The target is a bacterial DUF374 domain-containing protein, or possibly one domain of it. Its site combines largely nonpolar helical surfaces with strands and loops bearing aromatic and positively charged side chains.

Target sequence: MKKHLDYLVINAAPCLAYWIIRFISFTMRKQYVNFEGYRAKLDRGEKIILAFWHGRLLMMPYSYPGKSITILVSQSKDGELIARTVKGFGIESVRGSSTRGWISGIKGLLRSVQAGRDVAITPDGPKGPKEKAQMGAVQIARATGLPIIPVSFNASRKKIFRSWDSFILPYPFSKGVFICGEPVLVDAKSGPVEMEAARLKLEYTLNRLSREADGYFAG

The starting design is a helical minibinder of 67 residues: DSKQRLIDIFFIPLAFFFILVGLEKGKSPKEIADELREVVEDAKSEGASPRTISFLKFLKRIFERLQ

Every structure and every effect on binding described here is a computational prediction, not a measurement. Each mutant is made from, and compared with, the reference, meaning the best design so far. Substitutions always belong to the binder.

Is the K3F/E24V mutant a weaker or stronger partner for the target? Weaker, the prediction says. Binder position 3 touches target F173 either way. V24 keeps contact with target V9 and escapes a like charge at D6, but loses the salt bridge to K77, while its backbone hydrogen bond moves from target K2 to K77. The lost bridge may matter, though neither substitution is tested alone.

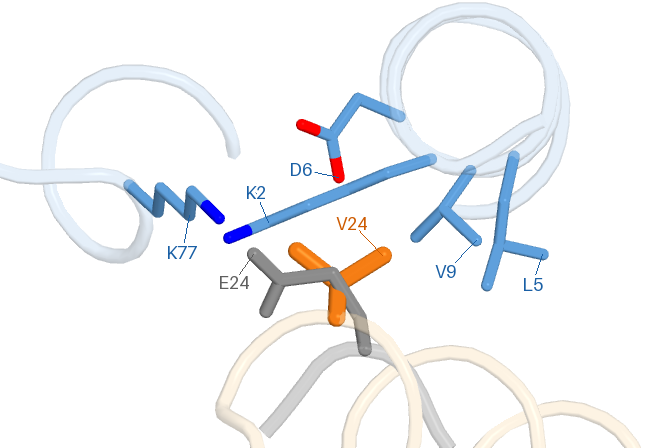
E24V beside target K2, D6, V9 and K77, with the old side chain gray, the new one orange and target residues blue. Only one of the repeated predictions is pictured each time, with dashes for its possible hydrogen bonds; the text goes by what most predictions agree on, which may be fewer bonds.

If we introduce E46M, should we expect the binder to improve? No, expect no meaningful change. Binder E46 pairs with target R157 and rests against Y171. Methionine lies against both and reaches target P172, while binder D42 loses its salt bridge to target K159. Added nonpolar contact may offset the lost charge pairs.

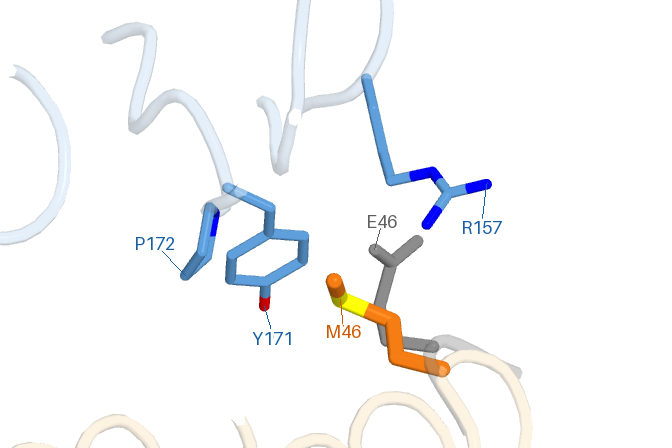
E46M with target R157, Y171 and P172.

Is E46V an improvement over the reference, still the starting design? No, it is a large predicted step backward. Valine still touches target R157 and Y171, but offers neither glutamate's salt bridge nor methionine's reach to P172. A short, branched side chain, also less comfortable in a helix, seems to leave the lost charge uncompensated.

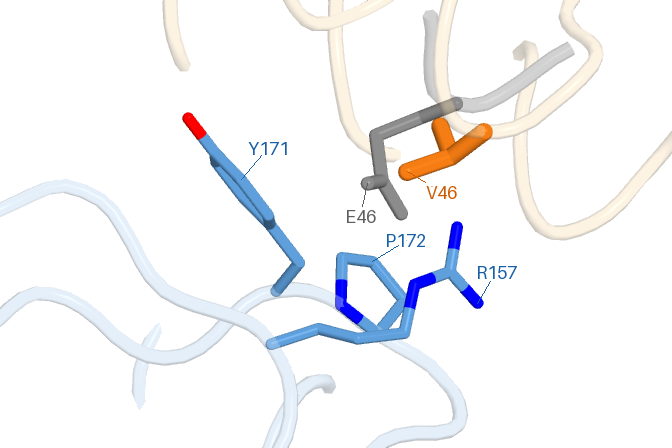
E46V with target R157, Y171 and P172.

Does F10H make a weaker or stronger partner? Much weaker, by prediction. Binder F10 nestles among target F23, I24, Y171 and P172. With histidine, the binder cannot be placed reliably, so there are no new contacts to read. A smaller, more polar ring plausibly suits this greasy patch poorly.

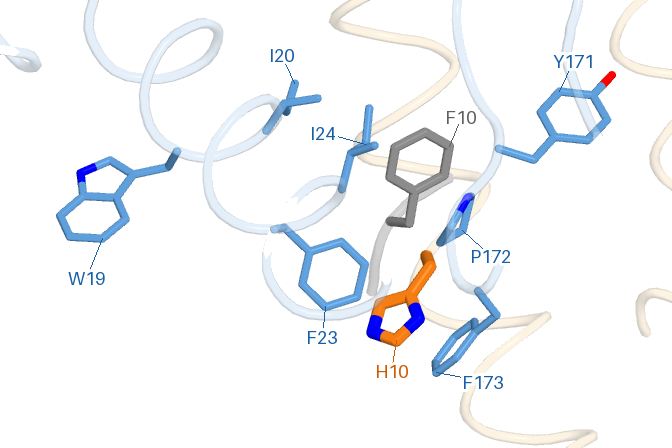
F10H amid target residues including F23, I24, Y171 and P172.

Should we expect E24Y to improve the binder? Yes, improvement is expected, and this mutant becomes the reference. Tyrosine gives up the salt bridge to target K77 but removes the like charge near D6. It lies against target D6, V9, I10, K77 and L81, with a backbone hydrogen bond to K77. Valine makes that bond too, so the ring's broader coverage is the likelier explanation.

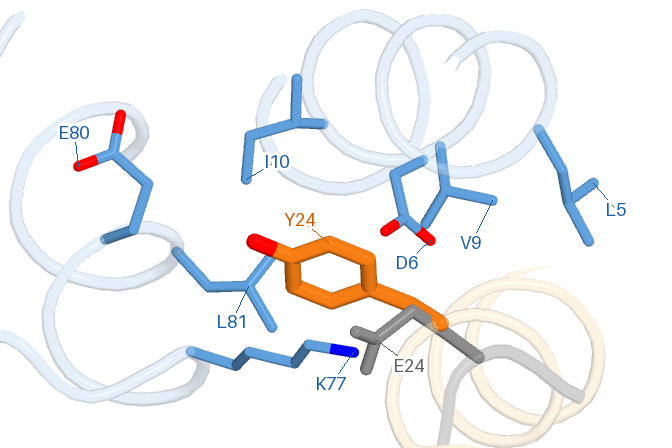
E24Y with target D6, V9, I10, K77 and L81.

Is L6M/F17L an improvement over this new reference? No, it is predicted to be on par. Binder M6 keeps leucine's contacts with target F23 and F173 and adds F26. Binder L17 meets the same target residues as phenylalanine does: A13, L16, A17 and I20. The effects may be small or may cancel, and the pair is set aside.

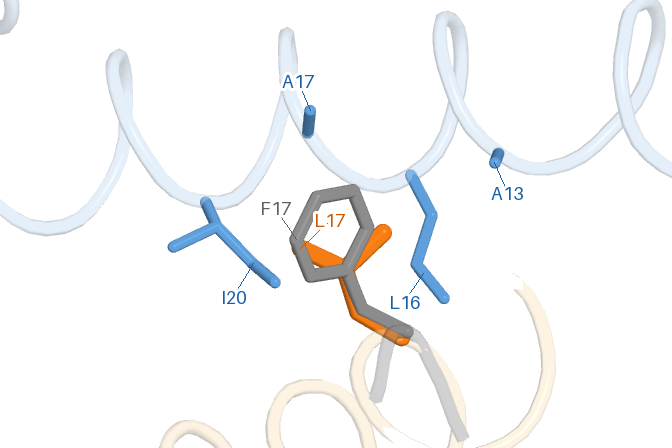
F17L facing target A13, L16, A17 and I20.

Is the L6M/P13A mutant a weaker or stronger partner? Stronger, as modelled, and both substitutions join Y24 in the reference. Methionine again adds target F26, while binder position 13 trades contact with target W19 for I20. Replacing proline restores a backbone hydrogen bond donor and may steady the first helix. Since L6M brings no gain alongside F17L, P13A is a tempting explanation, but it is not tested alone.

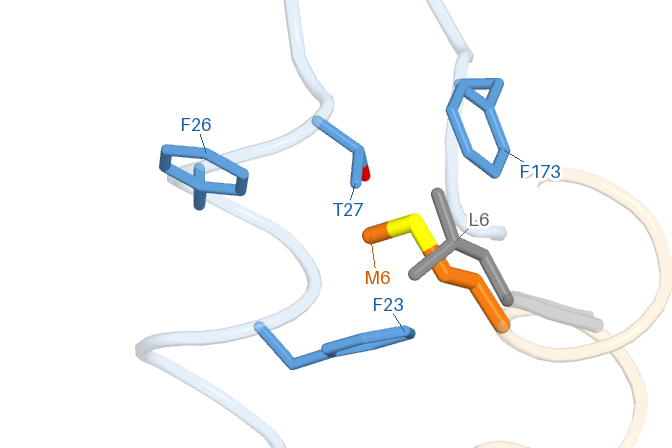
L6M with target F23, F26, T27 and F173.

If we introduce E38D and D42F, should the binder improve? No, expect a steep decline. Binder E38 forms salt bridges with target K159 and R162, whereas the shorter aspartate merely touches K159. At binder position 42, phenylalanine meets target L169 and Y171 but forfeits a salt bridge to K159 and a hydrogen bond to Y171. Nonpolar contact apparently cannot replace this polar network, though each substitution's share is unknown.

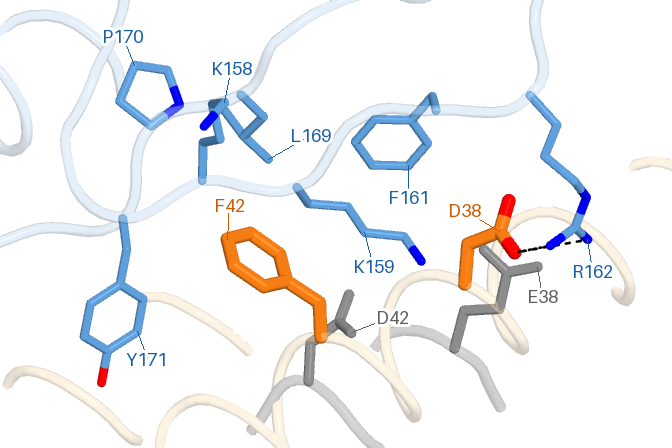
E38D and D42F near target K159, R162, L169 and Y171.

Does F16Y/F17L improve on the reference? No, the prediction puts it level. Binder position 16 only grazes target L16 with either ring, and leucine at 17 again preserves the contacts with target A13, L16, A17 and I20. That stretch seems content with a nonpolar partner, aromatic or not.

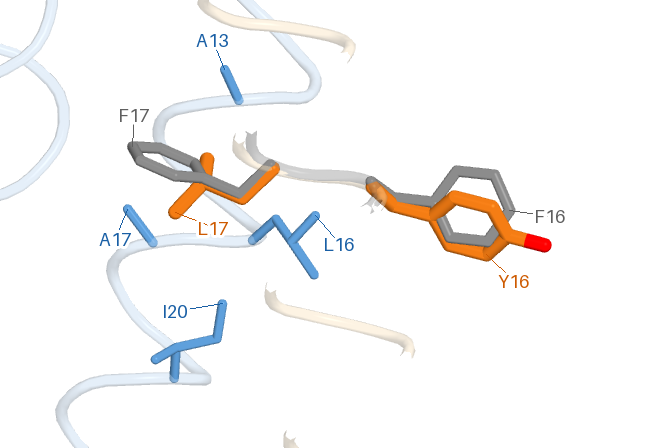
F16Y and F17L by target A13, L16, A17 and I20.

Is K3R/V21I a weaker or stronger partner? Neither, as computed. Binder R3 keeps lysine's contact with target F173, though its positive charge comes close to target R157. Binder position 21 touches target L81 as either valine or isoleucine, so the extra carbon finds no new partner.

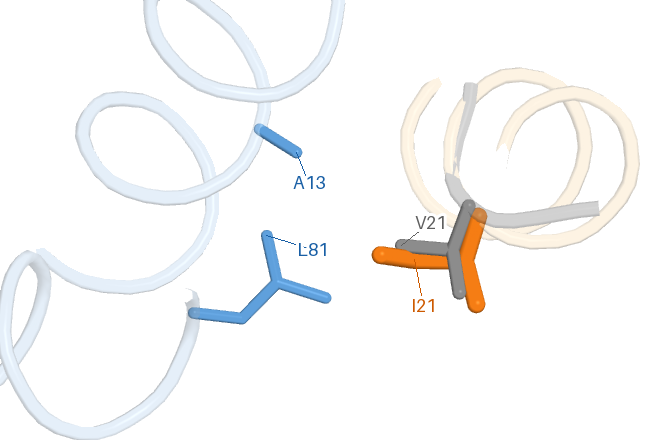
V21I with target A13 and L81.

Should we expect a gain from K3R alone? No, expect little change. Arginine leans on target F173 just as lysine does, this time without the close approach to R157. The two long, positive side chains look interchangeable here.

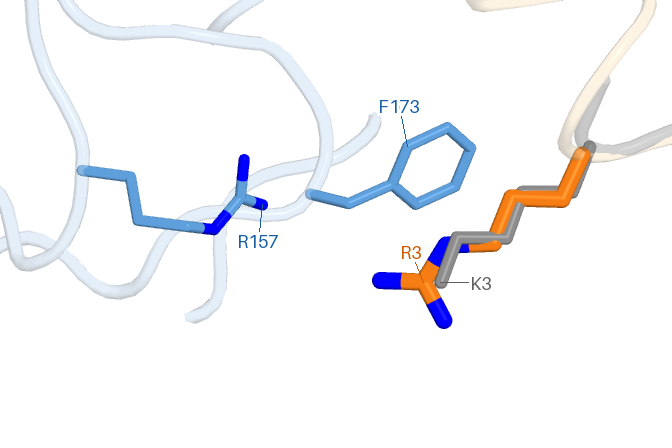
K3R with target R157 and F173.

Is K3R/I53V an improvement for binding the target? No, it is modelled as about equal, and the reference stands. Binder position 3 retains target F173. Position 53, in the binder's third helix, has no consistent contact with the target before or after, which probably explains why trimming it is tolerated.

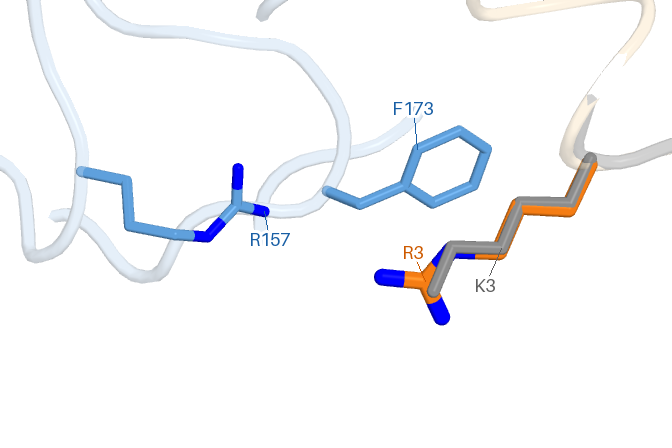
K3R beside target R157 and F173.

Does K3L/M6E give a weaker or stronger partner? Far weaker, the calculation suggests. Binder L3 still touches target F173, and E6 keeps target F23 and F173 but loses F26. Binder F10 also loses contact with target I20. Putting a negative charge among aromatic rings, where it must shed water, is the likely cost, although K3L may contribute.

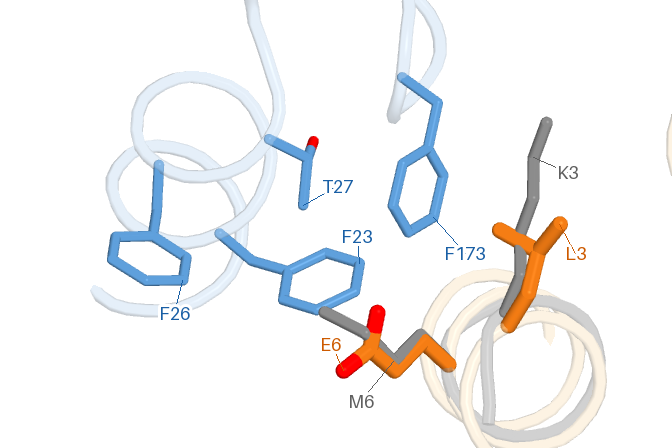
K3L and M6E with target F23, F26, T27 and F173.

If we introduce F10L and F11W, should we expect improvement? No, expect a large decline. Binder L10 retains target I20, F23, I24 and P172 but no longer reaches Y171. Binder W11 touches target Y171 as phenylalanine does, while binder L14 shifts from target L169 to I20. Together with F10H, this suggests that position 10 prefers phenylalanine, but the bulkier tryptophan could also disturb the fit.

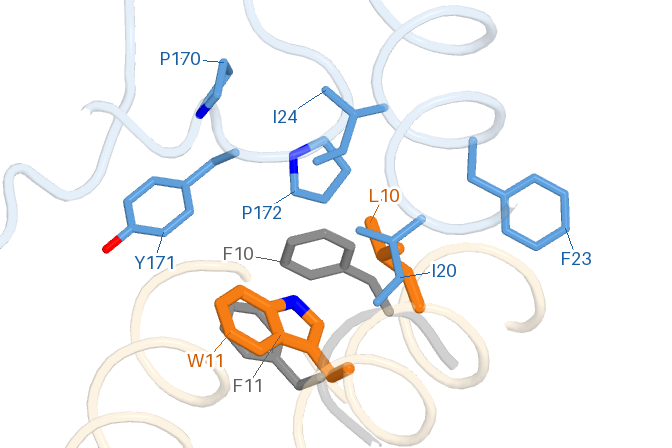
F10L and F11W among target I20, F23, I24, Y171 and P172.

Is E38Y/E46W an improvement over the reference? No, it is a major predicted setback. Binder Y38 only brushes target K159 and R162, and W46 rests on target R157 and Y171. The salt bridges of both glutamates are gone, and neutral rings seem poor replacements along this positive surface, though the two effects cannot be separated.

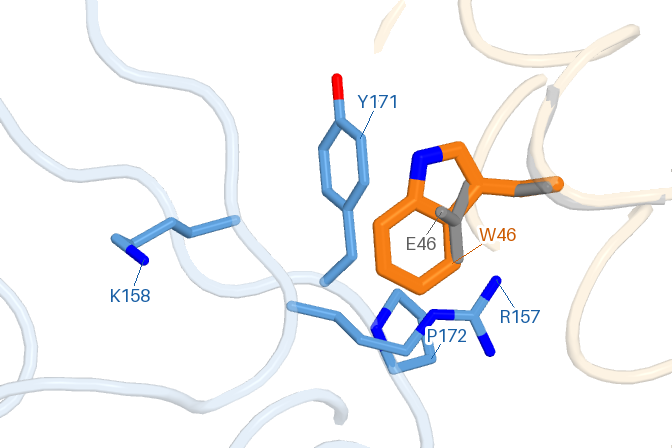
E46W with target R157, K158, Y171 and P172.

The best design overall carries L6M, P13A and E24Y. It is predicted to bind far better than the start, with a confidently modelled interface.

Final sequence: DSKQRMIDIFFIALAFFFILVGLYKGKSPKEIADELREVVEDAKSEGASPRTISFLKFLKRIFERLQ

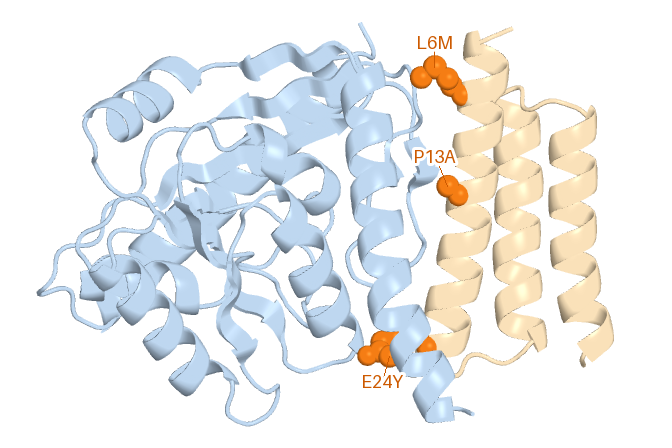
The whole final complex, with the target pale blue, the binder pale orange and the side chains changed by L6M, P13A and E24Y as orange spheres.

What, then, does this target want from a binder? The predictions favor a nonpolar face on the first helix, with phenylalanine at position 10 spanning target I20, F23 and I24 and the loop residues Y171 and P172. They favor tyrosine at binder position 24, reaching from target V9 and I10 to K77 and L81, and the combination of methionine at 6 with alanine at 13. Binder position 17 appears to accept phenylalanine or leucine, 21 valine or isoleucine, and 3 lysine or arginine.

On the second helix, the predictions favor keeping binder E38, D42 and E46 opposite target K159, R162 and R157, although flexible methionine is tolerated at 46. They argue against histidine at 10 and valine at 46. On the less direct evidence of paired substitutions, they also discourage a negative charge at 6, resizing the side chains at 10 and 11, and trading the acidic side chains of the second helix for aromatic bulk.